The target is an SseB protein N-terminal domain-containing protein from unclassified Nocardioides.

Target sequence: MTREPAAIQPPVAYLPCKLNDAGEVDEILMVQMADGTVALMGYTALDRFMACCGDVHPWVLYQTADLADLKAVKPYDAAYLDIPLPPQMRLMSQEGTS

Starting antibody Fv, numbered sequentially along each chain: VH: QVQLVQSGAEVKKPGSSVKVSCKASGGSFSNHAIHWVRQAPGQGLEWMGEILPVFDYKDYNQRFKGRVTITADESTSTAYMELSSLRSEDTAVYYCARPEYPDRYNAMAIWGQGTLVTVSS VL: DIVMTQTPLSLSVTPGQPASISCRSSQSSPSSPWSRYLHWYLQKPGQSPQLLIYEASNRASGVPDRFSGSGSGTDFTLKISRVEAEDVGVYYCMQGWHYPPTFGQGTKLEIK

The predicted pose of the binder on its target:
Amino acid sequence: MTREPAAIQPPVAYLPCKLNDAGEVDEILMVQMADGTVALMGYTALDRFMACCGDVHPWVLYQTADLADLKAVKPYDAAYLDIPLPPQMRLMSQEGTS
Amino acid sequence: QVQLVQSGAEVKKPGSSVKVSCKASGGSFSNHAIHWVRQAPGQGLEWMGEILPVFDYKDYNQRFKGRVTITADESTSTAYMELSSLRSEDTAVYYCARPEYPDRYNAMAIWGQGTLVTVSS
Amino acid sequence: DIVMTQTPLSLSVTPGQPASISCRSSQSSPSSPWSRYLHWYLQKPGQSPQLLIYEASNRASGVPDRFSGSGSGTDFTLKISRVEAEDVGVYYCMQGWHYPPTFGQGTKLEIK
């Protein structure tokens, strides 16, 4: 994952996930990019995660060293750091449901 | 440092189309949302739509009813806005804009110089 | 669409005096996420808009500390502690929470 050339990789990253009916992590979110590749989205800080994915979007904290194990189970073509999800994919707290 | 440079002013007839370009230089292109905002003479600001190039994600203000098409060319770091079926009330300065960082999405810190489109008979 | 109502629409200020501009959302029951999507812009005469305040209270790069933003829910305020001649222009608030993003109608600030 990289945001800048020669960027320092974080030791951990926030990964958006889906929860099962019991509220446990069910799967790590993978996103299809414009070029057709499937990507893992990672975030360097919780406030960046909330800005990019939504303030109620589920997340799991992953050590960067464990990404190879994740890739073996859920293959992805690329990983990105601190990229906003499209607004329609974000989960935002409901306000003024009137 | 990031700059957005737009194409030059245009004079158009009613019923025609205009396509305005917005070339980004300095910094990454694909992971920043590019917004289009217009301003009629003496009037306020009106958001027209956006593109997030890395996803080819687009959203449009429905008041334009499908007359707006926004695209991006990642190889040239250029966004485009095309407005069709032009009317005299489409006379305005058209701006492109983007955030300073990707996560600030629609906090538009960087603006192009504007493109005057004049629609007259 | 969400209507952002600015008051006043015009403001004439003696240099060195404070100024305050209010922005109110038409949304009836907003939450704290609104502050994360409320931004202020200044358009100086003949120029493109420039970002002043993002996420209700954060100054954009290069913006003097005499500018501040505050507010929550439906009500937001931009304050200038001491107005200077270079502050003339039209001030716009913008909400980016409920699409489409919408701007207030603008507040013209002039020097008295």

None of these binders has been made or tested, so every structure and binding effect is a prediction.

The first variant, light Y99V, scores about level with the starting design, which remains the parent sequence. Tyr99 in CDR-L3 only grazes target Pro87, and the smaller valine makes no consistent contact. There seems to be little to lose by removing the ring in this setting.

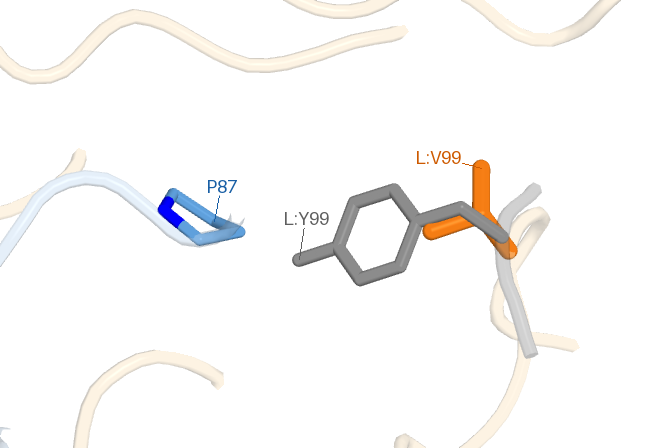
Light Y99V is shown near target Pro87, with the old side chain in gray, the new one in orange and the target in blue. Here and below, any dashes link polar atoms that lie close in one sampled model; the text counts only contacts that most of the models share.

Combining heavy D56P with light R36Y and W97S is predicted to be very harmful. In the parent sequence, light Trp97 rests against target Met92, heavy Asp56 brushes target Ala34, and light Arg36 skims target Met50, Ala51, Asp55 and Met92. The variant cannot be placed reliably on the target. Losing tryptophan's broad surface or constraining CDR-H2 with proline could each contribute.

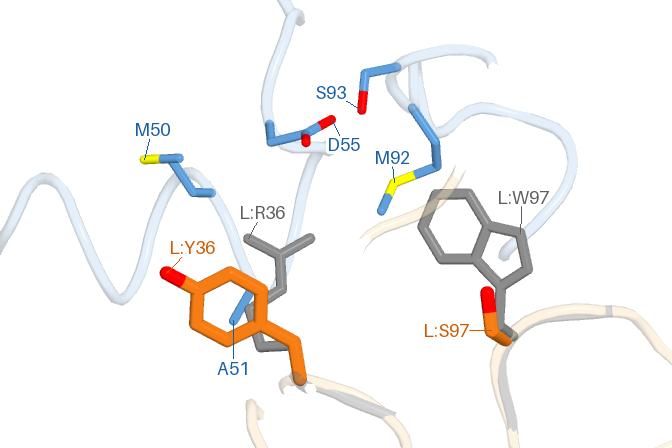
Light R36Y and W97S are overlaid on the parent's pose, near target Met50, Ala51, Asp55, Met92 and Ser93.

With light R36Q, Y37L and W97M, the design scores below the parent sequence. Light Tyr37 and Trp97 both lie against target Met92, and aromatic rings are good partners for methionine's polarizable sulfur. Hydrophobic replacements may not be enough, though the charge of light Arg36 disappears too, and the variant's position is too uncertain to show new contacts.

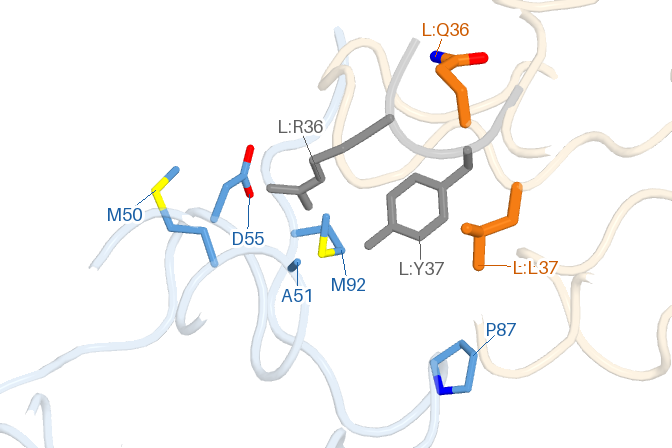
Light Y37L and R36Q appear with target Met50, Ala51, Asp55, Pro87 and Met92.

Heavy Y57L, on its own, scores far below the parent sequence. Tyr57 in CDR-H2 lies along target Pro86, Pro87 and Gln88, and with leucine there, no dependable binding arrangement emerges. Proline rings sit well against aromatic faces, so the likely loss is a flat surface that branched leucine cannot supply.

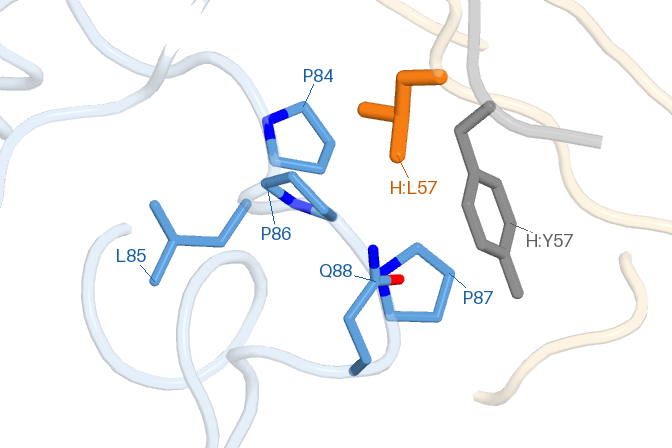
Heavy Y57L is shown beside the target stretch from Pro84 to Gln88.

A variant carrying heavy F55N with light S29T and S31L is predicted to be very harmful. Heavy Phe55 normally settles into a hydrophobic patch of target Val31, Met33, Met41, Ile83 and Pro86. Light Ser31 hydrogen-bonds to target Glu95, which light Ser29 just reaches. The new complex is uncertain. Small, polar asparagine looks poorly suited to the patch, but leucine also removes a hydroxyl, so the blame cannot be assigned to one mutation.

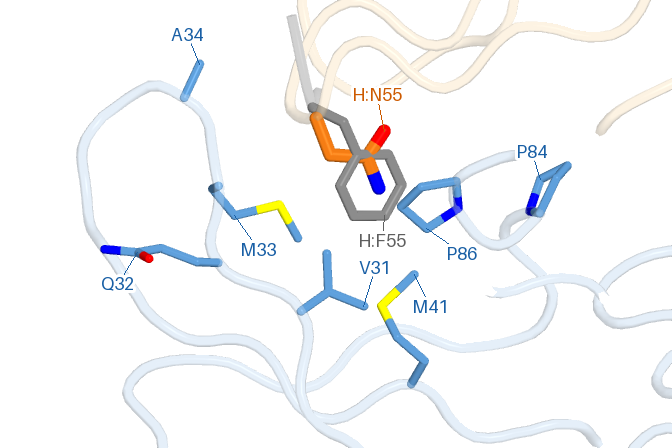
Heavy F55N is shown among target residues including Val31, Met33, Met41 and Pro86.

Heavy V57 comes from the mutation Y57V, which scores far below the parent sequence. Tyrosine's contacts with target Pro86, Pro87 and Gln88 again give way to an ill-defined complex. Since neither valine nor leucine substitutes, the ring's shape and reach appear to matter more than hydrophobicity alone.

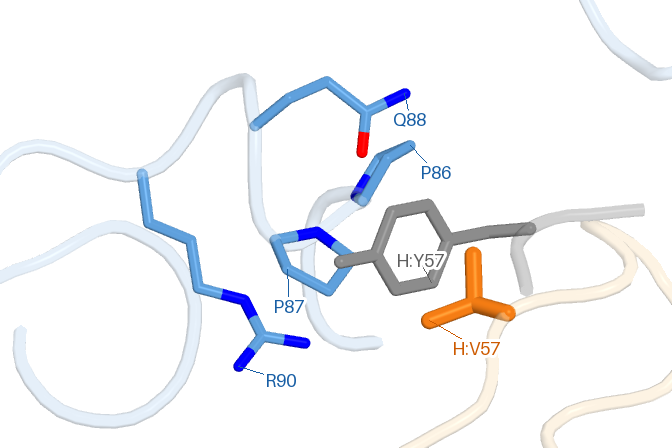
Heavy Y57V appears with target Pro86, Pro87, Gln88 and Arg90.

Heavy D103E and A109D, together with light P33S, score far above the parent sequence. In CDR-H3, Asp103 only skims target Arg48, Ala51 and Cys52, whereas glutamate, one methylene longer, lies against Arg48 and forms a salt bridge with it. In CDR-L1, Ser33 replaces proline's glancing contacts with a hydrogen bond to target Asp55. Heavy position 109 makes no lasting contact before or after.

Elsewhere, heavy Asp56 now settles against target Ala34, and light Tyr99 against target Pro87. The new polar interactions plausibly explain the gain, though this variant cannot separate their contributions. All three mutations are carried forward into the new parent sequence.

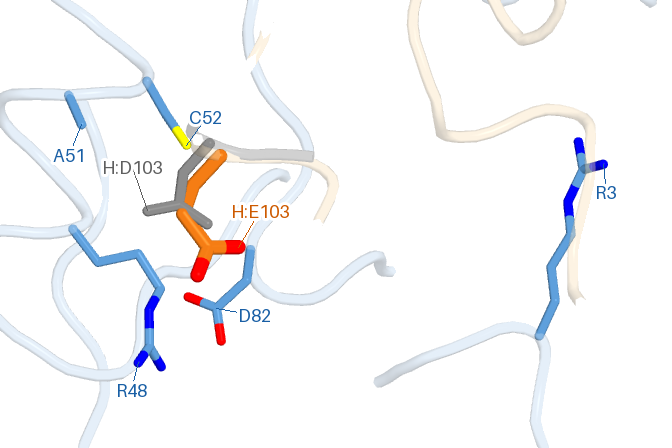
Heavy D103E is shown with target Arg3, Arg48, Ala51, Cys52 and Asp82.

Changing CDR-H3 with heavy P102L, E103T and Y105L is predicted to be very harmful. Pro102's close contact with target Pro84 gives way to a leucine that merely brushes target residues 81 to 84. Heavy Thr103 cannot keep the salt bridge to target Arg48. Heavy Leu105 meets target Ala51 and Pro84 but loses tyrosine's contacts with Pro87 and Arg90. The antibody also shifts, suggesting that these side chains together help position it.

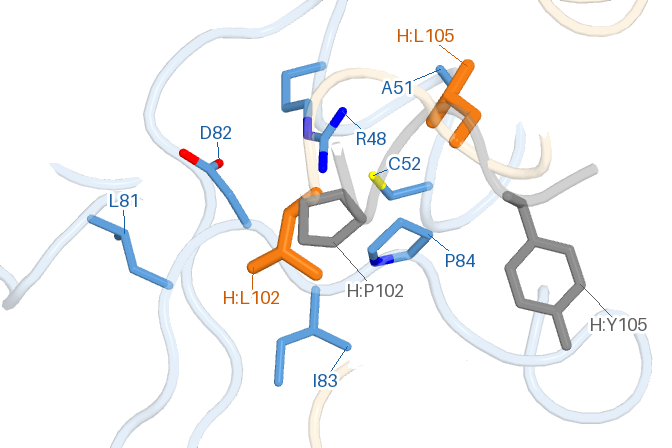
Heavy Y105L and P102L appear near target Arg48, Ala51, Cys52 and Leu81 through Pro84.

The single mutation heavy V54I scores above the parent sequence. Valine contacts target Met33 and makes a backbone-to-backbone hydrogen bond with target Ala34. Isoleucine preserves both and also reaches target Tyr80 and Ile83. Its extra carbon seems to fill spare hydrophobic space while retaining valine's beta-branched shape. Ile54 joins the parent sequence.

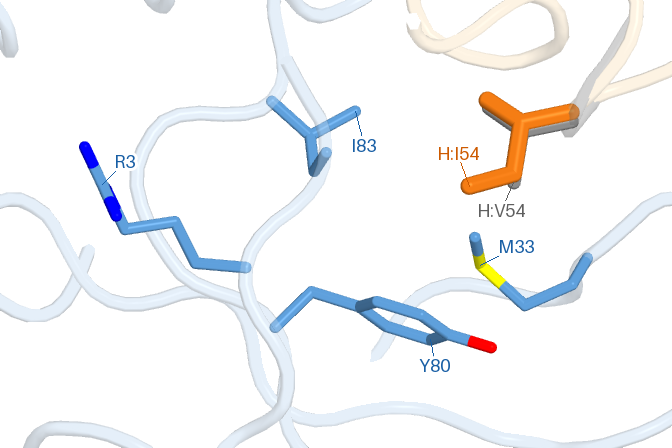
Heavy V54I is shown with target Arg3, Met33, Tyr80 and Ile83.

For heavy E103L, the predicted effect is very harmful. Leucine still lies against target Arg48 and adds Cys52 and Pro84, but the salt bridge is gone and the antibody moves. Heavy Pro102 and Tyr105 trade target Pro84 for Ile83 and Ala51 respectively, heavy Ile54 loses target Ile83, and light Pro30 meets target Glu95. The added contacts apparently cannot replace a charge pair that helps keep the interface aligned.

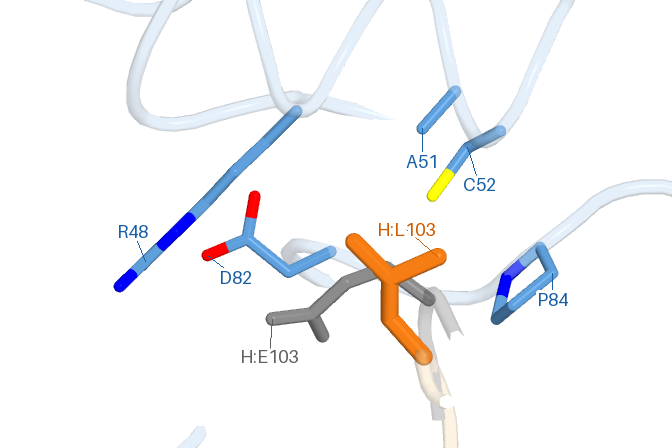
Heavy E103L appears among target Arg48, Ala51, Cys52, Asp82 and Pro84.

The variant with heavy I54W and E103Y plus light P30L scores far below the parent sequence. It has no trustworthy placement, so only the old contacts offer clues. Tryptophan may be too bulky for isoleucine's space by target Met33, Tyr80 and Ile83, and tyrosine lacks the charge that pairs with target Arg48. Light Pro30 has no consistent contact, although replacing it could alter its loop.

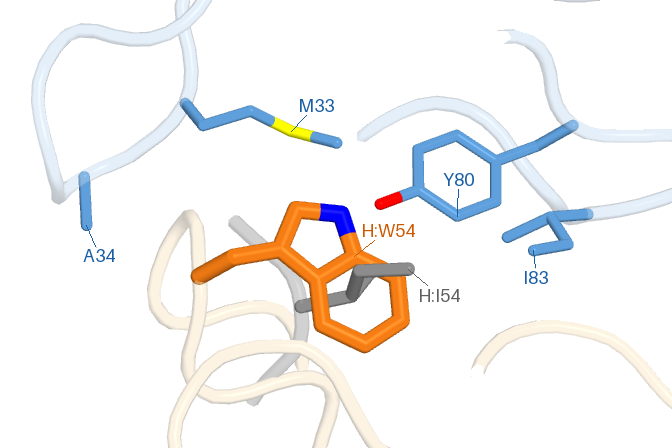
Heavy I54W is shown beside target Met33, Ala34, Tyr80 and Ile83.

Light S33R is predicted to be harmless, scoring about the same as the parent sequence. Serine hydrogen-bonds to target Asp55 and Ser93 in the current parent, while arginine lies against Asp55 and forms a salt bridge with it. This looks like an even exchange of polar interactions, and the parent sequence keeps Ser33.

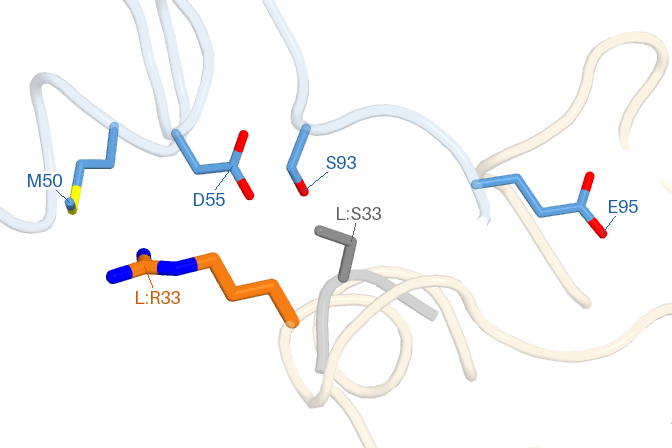
Light S33R appears with target Met50, Asp55, Ser93 and Glu95.

Together, heavy E103D and light S33P and W34S score far below the parent sequence. The first two restore starting residues in place of the glutamate that pairs with target Arg48 and the serine that bonds to target Asp55 and Ser93. No clear binding arrangement remains. That fits a role for those polar contacts, though light Trp34, which has no regular target contact, might matter indirectly.

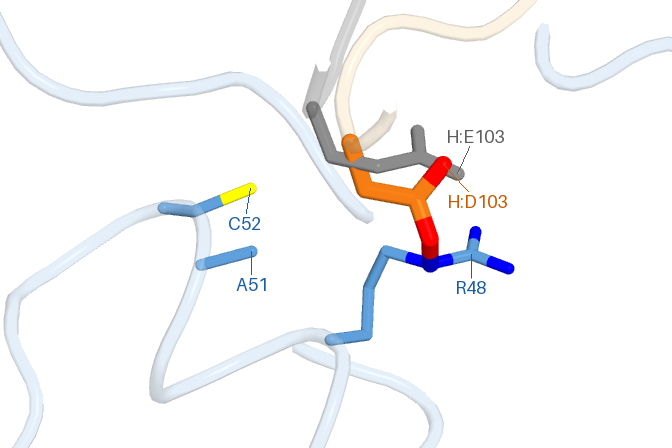
Heavy E103D is shown near target Arg48, Ala51 and Cys52.

Heavy Y105I alone is predicted to be very harmful. Tyrosine spans target Pro84, Pro87 and Arg90, while isoleucine keeps Pro84 and Arg90 but misses Pro87. Heavy Asp56 also loses its contact with target Ala34. As at heavy position 57, a branched side chain seems unable to cover this proline-rich surface as a ring does.

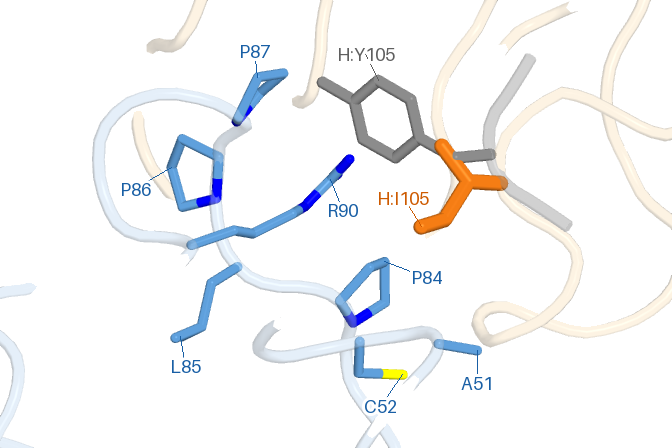
Heavy Y105I appears with target residues including Pro84, Pro87 and Arg90.

When heavy Y57Q accompanies light S29R and W97H, the design scores far below the parent sequence. Light Ser29 and Trp97 only graze target Glu95 and Met92 respectively in this parent, whereas heavy Tyr57 lies firmly along target Pro86 to Gln88. The variant cannot be positioned with confidence. Losing the tyrosine is a reasonable suspect given the single mutations there, but the light chain changes may contribute.

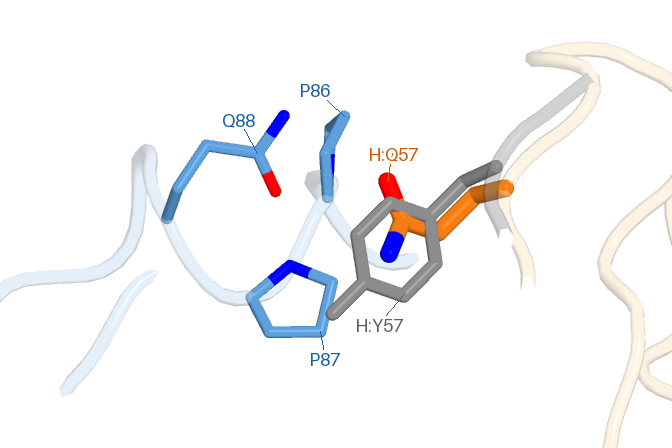
Heavy Y57Q is shown beside target Pro86, Pro87 and Gln88.

Heavy N31F with light Y37S and P101L is predicted to be very harmful. Heavy Phe31 keeps asparagine's contact with target Ile83 and adds Tyr80, light Ser37 loses target Met92, and light position 101 makes no lasting contact either way. The antibody shifts, taking heavy Ile54 off target Tyr80 and Ile83. Heavy Glu103 no longer rests against target Arg48 and forms a salt bridge with target Arg3, which heavy Pro102 also meets, while light Trp34 picks up target Met92. Phenylalanine may compete for Ile54's space, though the missing light chain tyrosine could matter as much.

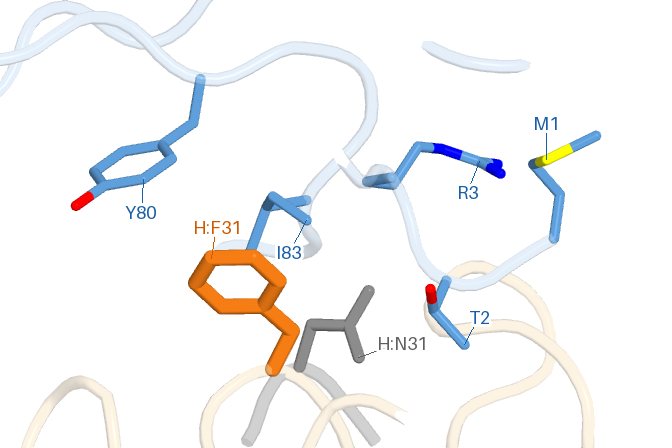
Heavy N31F appears with target Met1, Thr2, Arg3, Tyr80 and Ile83.

Heavy D56E scores below the parent sequence. Both acids contact target Ala34, but with glutamate, the backbone hydrogen bond between heavy Ile54 and Ala34 is lost. The longer side chain probably nudges CDR-H2 out of alignment, even though its charge is unchanged.

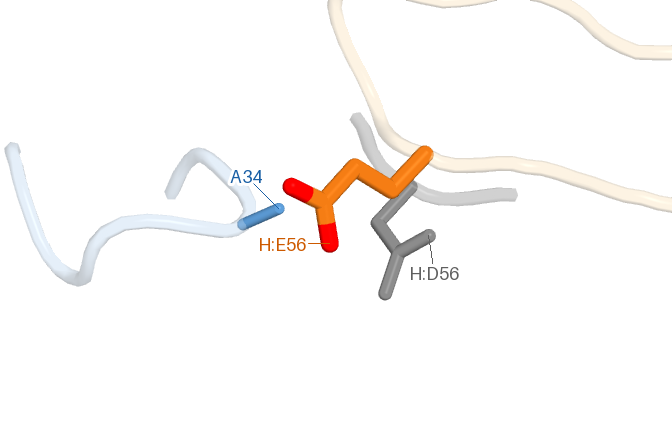
Heavy D56E is shown next to target Ala34.

The best design overall carries heavy V54I, D103E and A109D and light P33S. It scores far above the starting design, and its interface is predicted with confidence.

Final sequence: VH: QVQLVQSGAEVKKPGSSVKVSCKASGGSFSNHAIHWVRQAPGQGLEWMGEILPIFDYKDYNQRFKGRVTITADESTSTAYMELSSLRSEDTAVYYCARPEYPERYNAMDIWGQGTLVTVSS VL: DIVMTQTPLSLSVTPGQPASISCRSSQSSPSSSWSRYLHWYLQKPGQSPQLLIYEASNRASGVPDRFSGSGSGTDFTLKISRVEAEDVGVYYCMQGWHYPPTFGQGTKLEIK

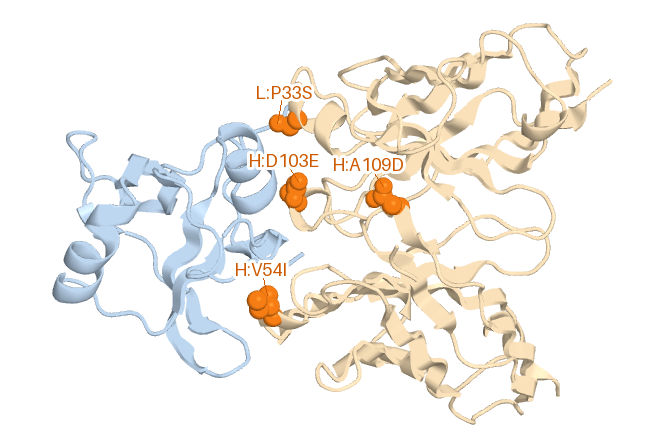
The whole final complex shows the target in pale blue and the binder in pale orange, with side chains that differ from the start as orange spheres.

The predictions favor a binder that covers the target's hydrophobic, proline-rich surface with closely fitting heavy chain residues. Phe55 occupies the patch around target Val31, Met33, Met41 and Ile83, and beside it isoleucine at heavy position 54 does better than valine. Heavy Tyr57 and Tyr105 cover the target prolines, and single mutations support keeping both rings. Heavy Leu52 and Pro102 add contact with target Pro84, and heavy Asn31 with target Ile83.

Around that core, the preferred partner for target Arg48 is glutamate at heavy position 103, which offers both charge and reach. Target Asp55 accepts serine or arginine at light position 33, while light Tyr37 provides a ring for target Met92, although its contribution is never isolated.

The predictions disfavor aliphatic replacements for the two heavy chain tyrosines, removing the charge of heavy Glu103, and lengthening heavy Asp56 near the backbone hydrogen bond to target Ala34. Bulky rings at heavy positions 31 and 54 also warrant caution, though that evidence comes only from combined mutations. New contacts appear most useful when they leave the rest of the interface in place.